Reshaping a minibinder for a Gilvibacter protein

The target is a Gilvibacter protein annotated as a viral A-type inclusion protein, possibly just one domain of it. Its site is a helical surface where a cluster of methionines lies among polar and charged residues.

Target sequence: MNLRHFLSVIVASLALLSCQNEMEAVVAVHDELMPKMTTISRLQEQLSESLPDSIRSEKQQAVIDELEAANDAMMDWMQDFGTAFDFEEINKGKPLTAAKQDSLKKYALSVQALKTQMLAAIANGQKAFETLKQNR

The starting design is a 66-residue minibinder that meets this site mainly through helices 1 and 3.

Starting sequence: MKKRDRLRNRVLDWMAFMFRLFGEDSPEAEEVLEKYREELEQADTFEELEEAMLKIFRELKELAKQ

Here is the predicted structure of the unmutated complex.
Amino acid sequence: MNLRHFLSVIVASLALLSCQNEMEAVVAVHDELMPKMTTISRLQEQLSESLPDSIRSEKQQAVIDELEAANDAMMDWMQDFGTAFDFEEINKGKPLTAAKQDSLKKYALSVQALKTQMLAAIANGQKAFETLKQNR
Amino acid sequence: MKKRDRLRNRVLDWMAFMFRLFGEDSPEAEEVLEKYREELEQADTFEELEEAMLKIFRELKELAKQ
Repeated sequence: MNLRHFLSVIVASLALLSCQNEMEAVVAVHDELMPKMTTISRLQEQLSESLPDSIRSEKQQAVIDELEAANDAMMDWMQDFGTAFDFEEINKGKPLTAAKQDSLKKYALSVQALKTQMLAAIANGQKAFETLKQNR
Repeated sequence: MKKRDRLRNRVLDWMAFMFRLFGEDSPEAEEVLEKYREELEQADTFEELEEAMLKIFRELKELAKQ
């Protein structure tokens, strides 16, 4: 085996490890966000029950809508992700084709955008609910 | 449709996607759902429902690693 073939094997091996790490990172963000879906639903329920439609301000309605949109975005992300990759690729480290590696890069960006959206909705929902409790 | 029924339907959708991603169509994953099915059906509060869902999620993740 000459030096060029040896170096090519090392580079290919490092590339494969990088792709497996990226899948694990995307799944880890998804796993972090899973319990936050239930937090979002709880905040949405608390605000909706405390603010019947007849007394809601436009700002309060926007927070309720933002909470719903965040959970819908998580549902859409999960459905798209589960269609793009199979169980073995997600959970067992099965190598990805080049096309799926490109797709994974897109999901790595979109899962971060989703996290930002979900955390913002939670923060705004918590602020809205705390404001209601203080103004009683 | 009542707001509580809409929330219940959203929870069921979340569980279906959890099973799609981490459950595989396997007898072991079906056993996890069956283990908690009564807890889900008897849940009267969102907190009780949330607790059952998170237990299912944790067990499916552990099963998927095997």

All structures and changes in binding here come from computation, not experiment. Each round makes substitutions in the template, meaning the best design so far, and is judged against it.

1. What does L21V+E50N+F57Y do? Prediction: affinity rises sharply, and this becomes the template. On binder helix 3, Tyr57 keeps phenylalanine's packing against target Asp31 and Met34 and adds hydrogen bonds to target His30 and Asp31. Binder Asn50 gives up glutamate's salt bridge to target Arg42 but hydrogen-bonds to the target's Ser41 and Met37 backbone. On helix 1, Val21 meets target Ile90 instead of His30 and Met78. The new hydrogen bonds plausibly help, but the whole binder shifts, and no substitution can take sole credit.

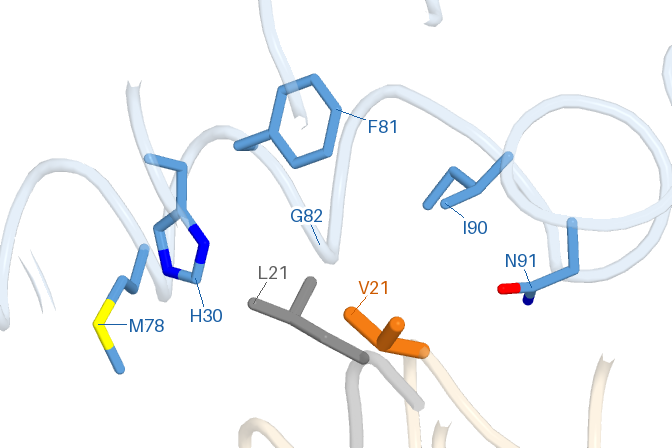
L21V, with the old side chain gray, the new one orange, and target residues including His30, Met78 and Ile90 blue. Only one of the repeated predictions is pictured each time, with dashes for its possible hydrogen bonds; the description keeps to bonds found in a majority of the models.

2. How does E47D+L54F fare? Prediction: computed binding goes down steeply. On binder helix 3, the shorter Asp47 keeps the salt bridge to target Arg42 but leaves target Thr38, while Phe54 covers target Met34 and Pro35 as leucine did. Binder Trp14 and Asn50 both stop packing against target Met37, which may contribute.

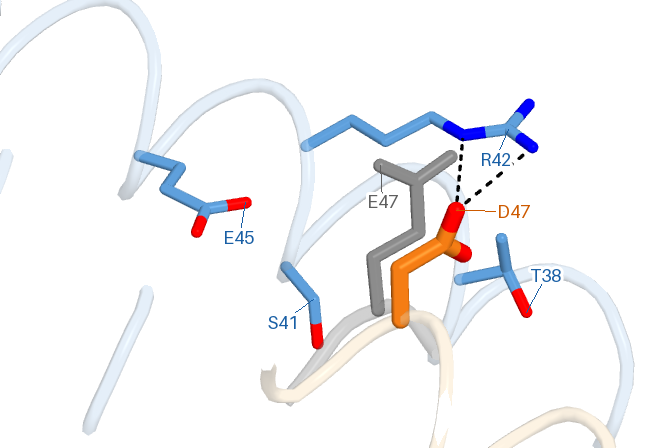
E47D near target Thr38, Arg42 and Glu45.

3. What about W14M+F46I+A64V? Prediction: the calculation strongly disfavors it. Trp14, on binder helix 1, spans target Met34, Met37, Met75 and Met78, whereas methionine reaches only Met75 and Met78. On helix 3, Ile46 adds contact with target Ser41, and Val64 keeps alanine's partners. Losing the broad ring over the methionine cluster is a likely cost.

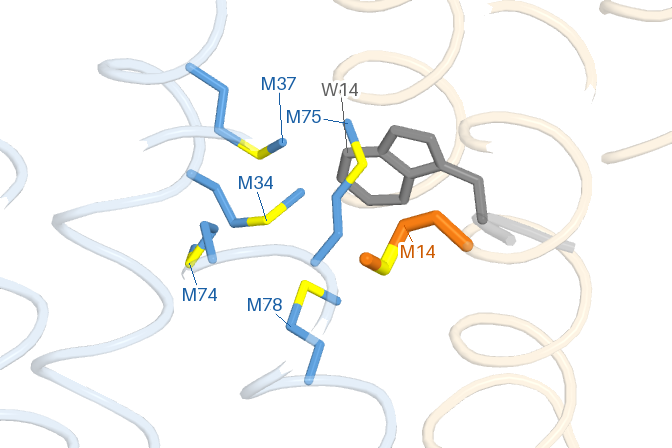
W14M among target Met34, Met37, Met75 and Met78.

4. What follows from T45S+L54Y? Prediction: the effect on binding is positive, and both substitutions join the template. Ser45, in a binder loop, only grazes target Glu45, as threonine did. Tyr54 takes over leucine's place against target Met34 and Pro35, and binder Glu51 trades packing for a backbone hydrogen bond with target Thr38. A ring may suit methionine and proline, but round 2 also put one here, so the explanation is incomplete.

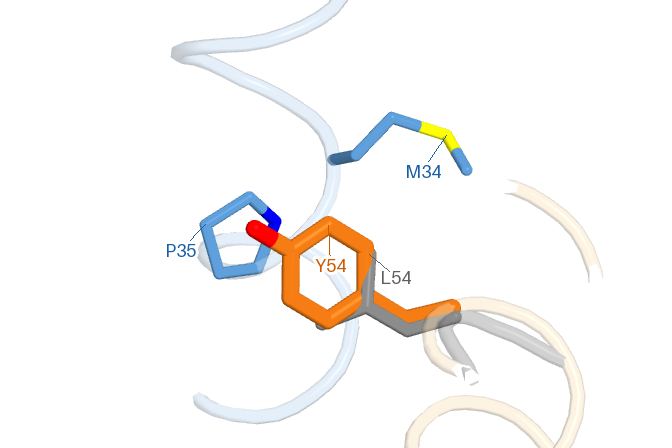
L54Y beside target Met34 and Pro35.

5. Where does R20D+M53A+K65A lead? Prediction: computed binding goes up, giving a new template. On binder helix 1, Asp20 stays against target Gly82 but lacks arginine's reach to target Thr83. Helix 3 positions 53 and 65 have little or no target contact before or after. Binder Asp13 gains packing against target Met75, though the contacts do not clearly explain the improvement.

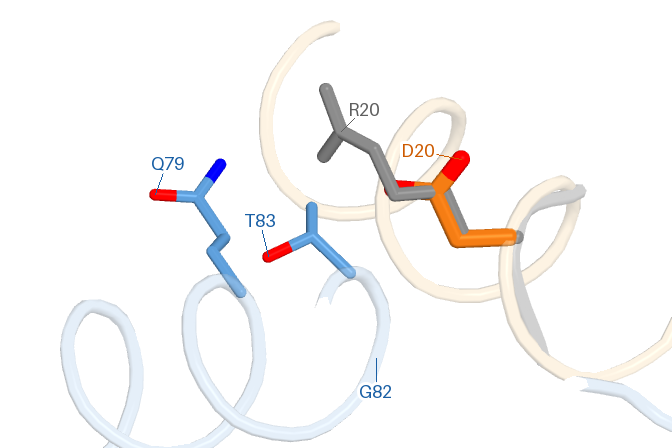
R20D near target Gln79, Gly82 and Thr83.

6. How does R10Q+W14M+A16K compare? Prediction: affinity falls a long way. On binder helix 1, Gln10 replaces arginine's salt bridge to target Asp72 with a hydrogen bond to target Asn71. Met14 again misses target Met34 and Met37, and Lys16 merely brushes target Thr83. The lost charge pair and the thinner packing could both matter.

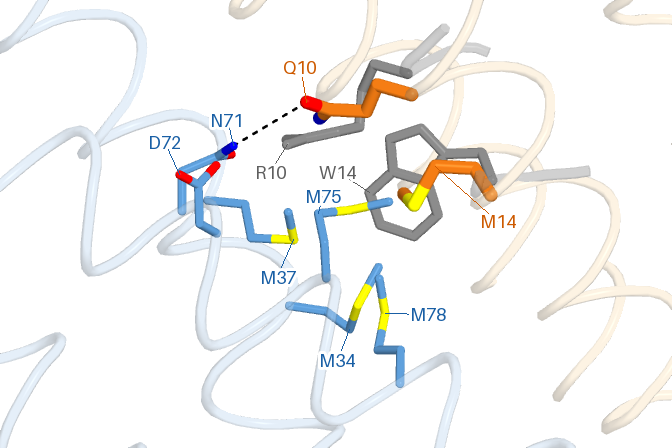
W14M and R10Q with target Met34, Met37, Asn71 and Asp72.

7. What happens with D13Y+W14F+D20H? Prediction: the effect is strongly negative. Binder Tyr13 loses aspartate's hydrogen bond to target Gln79 and its contact with target Met75. Phe14 falls short of target Met37, and His20 hardly reaches target Gly82. A smaller ring may be an incomplete replacement for tryptophan, although the accompanying substitutions cloud that reading.

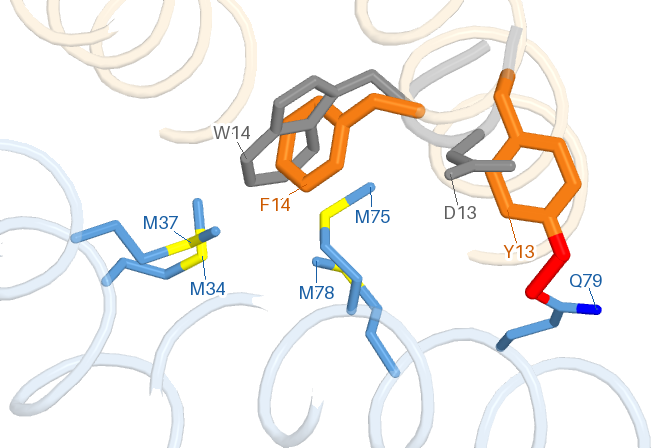
W14F and D13Y with target Met37, Met75 and Gln79.

8. What comes of F17E+F46R? Prediction: computed binding drops heavily. Binder Arg46 gains a salt bridge to target Asp72. On helix 1, however, Glu17 lies against target Gln79 rather than Met78, and binder Asp13 loses its partners. Putting a charge where a hydrophobic ring met methionine may cost more than the new bridge returns.

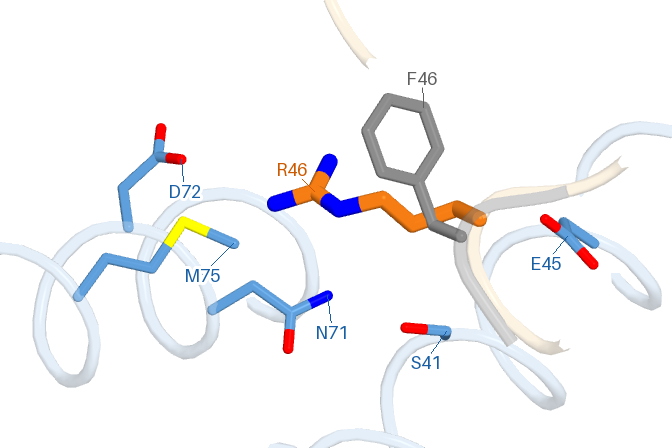
F46R near target Ser41, Glu45 and Asp72.

9. What does R10Q+D13G bring? Prediction: it is heavily disfavored, and no reliable bound arrangement emerges. In the template, binder Arg10 pairs with target Asp72 and binder Asp13 hydrogen-bonds to target Gln79. Glutamine lacks the charge and glycine lacks a side chain, so helix 1 presumably loses both anchors.

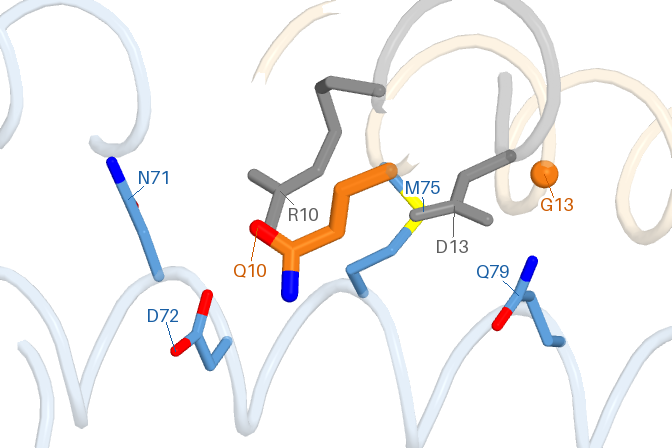
R10Q and D13G laid onto the earlier design's pose, near target Asp72, Met75 and Gln79.

10. How about D13G+I56A? Prediction: affinity falls sharply. Binder Gly13 abandons target Met75 and Gln79, while position 56 on helix 3 has no lasting target contact either way. Besides removing contacts, glycine may loosen helix 1, and trimming isoleucine could weaken the binder's own packing.

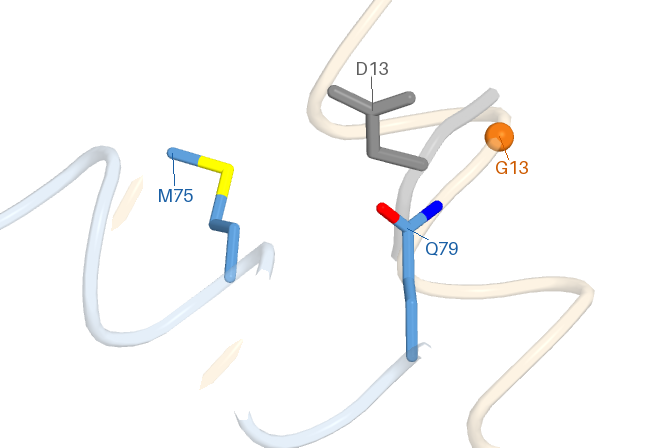
D13G beside target Met75 and Gln79.

11. What is the effect of R6K+E30I? Prediction: binding is essentially unchanged, and the template stays. Binder Lys6 forms a salt bridge to target Glu68 that arginine did not hold, while position 30 on helix 2 remains off the interface. An extra charge pair need not pay, perhaps because water competes for it.

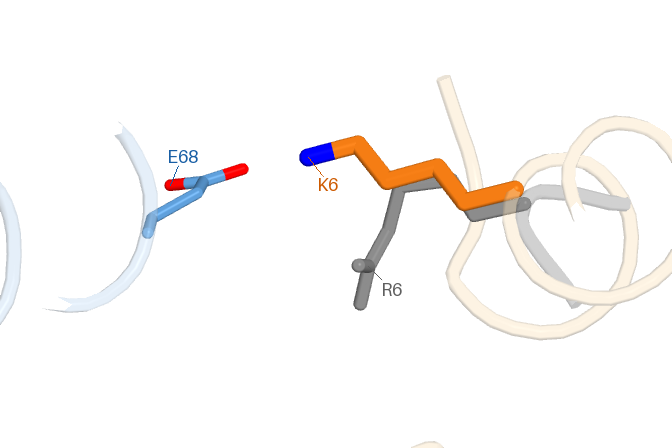
R6K beside target Glu68.

12. How does R10Q+F46V turn out? Prediction: the effect is large and negative, and the binder cannot be placed with confidence. The substitutions remove the charge facing target Asp72 and alter the residue making a backbone hydrogen bond with target Glu45. Both binding helices may be disturbed, but there are no trustworthy new contacts to check.

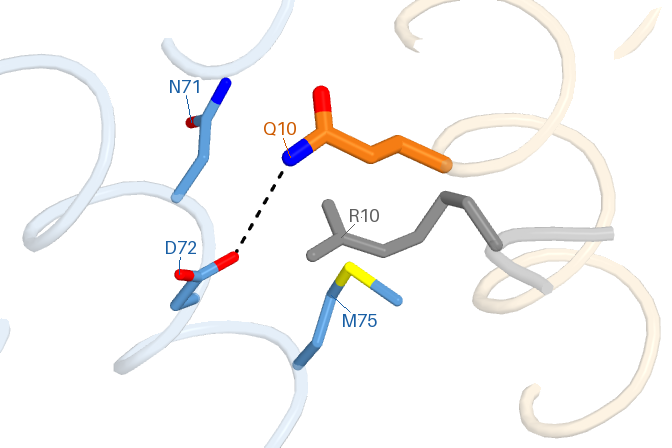
R10Q near target Asn71, Asp72 and Met75.

13. And D13G+F46V? Prediction: computed binding goes far down. Binder Gly13 again leaves target Met75 and Gln79, and Val46 only skims target Ser41, without the bond to target Glu45. As in round 10, binder Asp20 and Val21 lose their packing against target Gly82 and Ile90, suggesting that glycine's influence travels along helix 1.

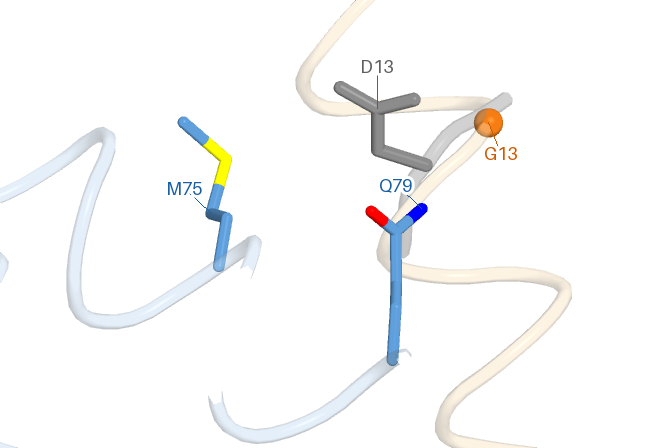
D13G with target Met75 and Gln79.

14. What does R10Q+W14A+V21M do? Prediction: the calculation strongly disfavors it and finds no dependable complex. Binder position 10 loses its charge, alanine removes the ring covering the target's methionines, and a longer side chain replaces the valine beside target Ile90. Any of these could contribute.

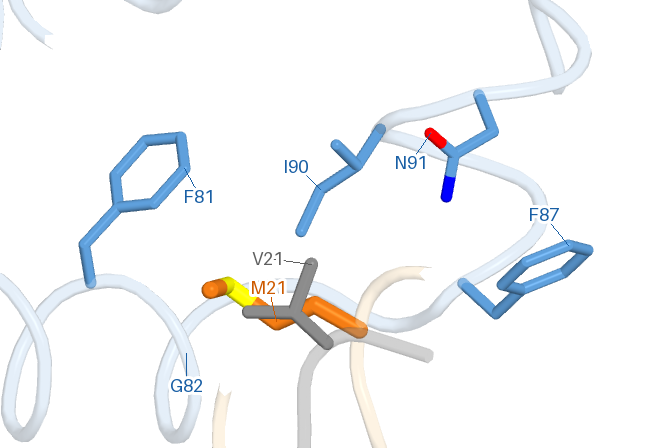
V21M near target Phe87, Ile90 and Asn91.

15. Where does N50S+Y57F+A64G lead? Prediction: affinity falls steeply. Binder Phe57 keeps tyrosine's packing but, lacking the hydroxyl, loses the hydrogen bonds to target His30 and Asp31. Ser50 bonds to target Thr38 instead of Met37 and Ser41, and Gly64 lets go of target Phe87, Asn91 and Lys92. Together with round 1, this suggests that helix 3's hydrogen bonds matter, without isolating any.

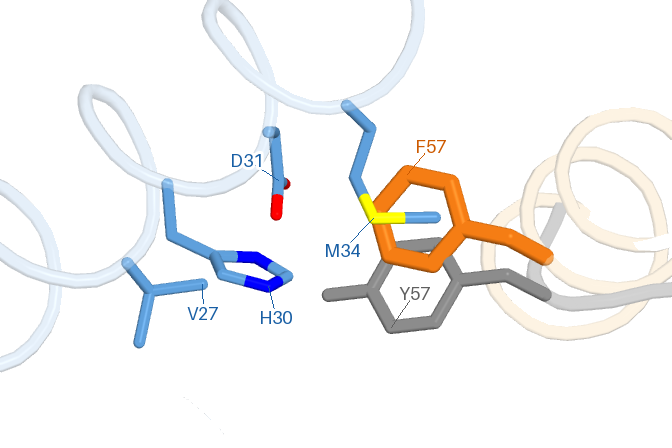
Y57F beside target His30, Asp31 and Met34.

16. How does R10Q+W14M+Q42N fare? Prediction: the effect is strongly negative, and the binding geometry is uncertain. Gln42, on binder helix 2, has no stable target contact in the template. Suspicion therefore falls on the substitutions shared with round 6, which there cost a salt bridge and methionine packing.

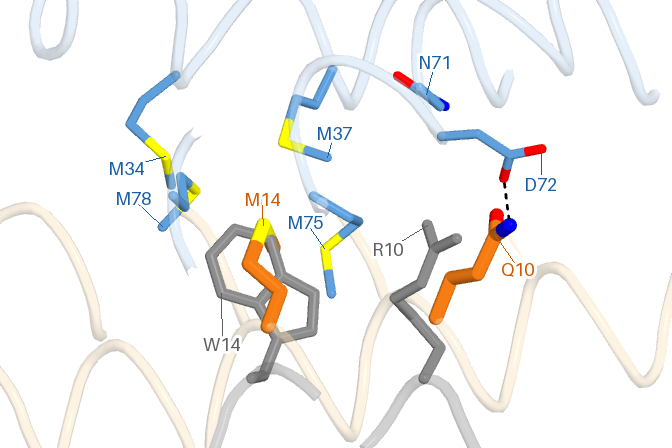
W14M and R10Q near target Met34, Met37, Asp72 and Met75.

17. What about E47Q+Y57H+Q66Y? Prediction: computed binding goes down greatly, with no convincing placement of the binder. Gln47 cannot form the salt bridge to target Arg42, and the shorter His57 may miss target His30 and Asp31. Tyr66 replaces the binder's terminal residue, which made a backbone hydrogen bond with target Lys92. Their separate effects are unknown.

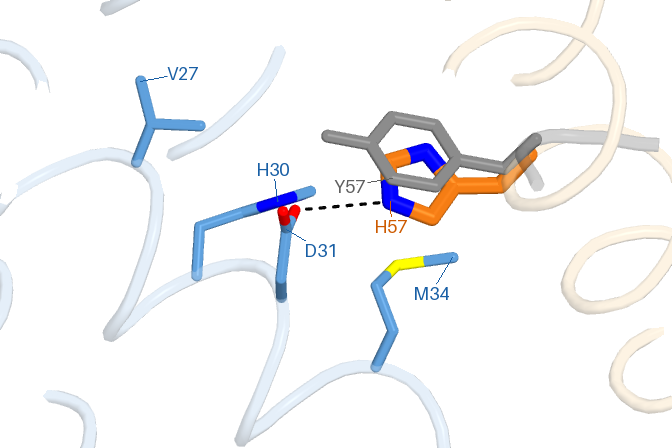
Y57H near target His30, Asp31 and Met34.

The best design is the template from round 5, carrying L21V+E50N+F57Y, T45S+L54Y and R20D+M53A+K65A. Its predicted binding is far better than the starting design's, and its interface is modelled with confidence.

Final sequence: MKKRDRLRNRVLDWMAFMFDVFGEDSPEAEEVLEKYREELEQADSFEELNEAAYKIYRELKELAAQ

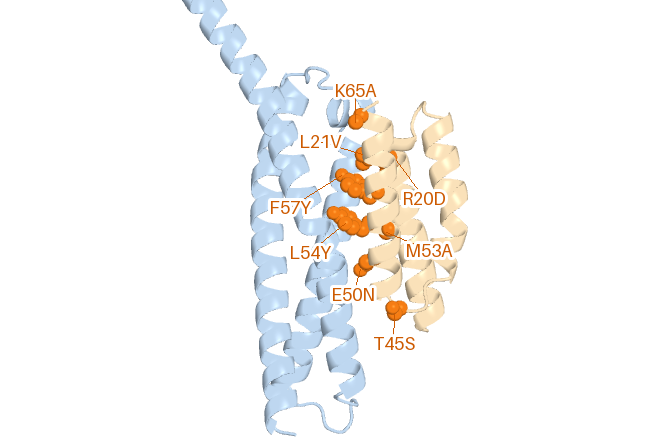
The final complex, with the target pale blue, the binder pale orange, and side chains that differ from the start as orange spheres.

So what does this target want? On binder helix 1, the predictions favor broad hydrophobic rings, Trp14 and Phe17, against the target's methionines. Beside them, they favor a positive Arg10 facing target Asp72, a hydrogen-bonding Asp13 facing target Gln79, and a compact Val21 against target Ile90.

On binder helix 3, they favor well-placed hydrogen bonds: Asn50 to target Met37 and Ser41, and Tyr57 to target His30 and Asp31. Binder Tyr54 covers target Met34 and Pro35, while binder Glu47 and Lys61 complement the charges of target Arg42 and Asp31. Binder Phe46 and Ala64 add backbone hydrogen bonds.

The calculations disfavor combinations that shrink binder Trp14, neutralize Arg10, put a charge at position 17, place glycine at position 13 or replace Tyr57. Because every round changes several residues, these preferences for individual positions remain inferences.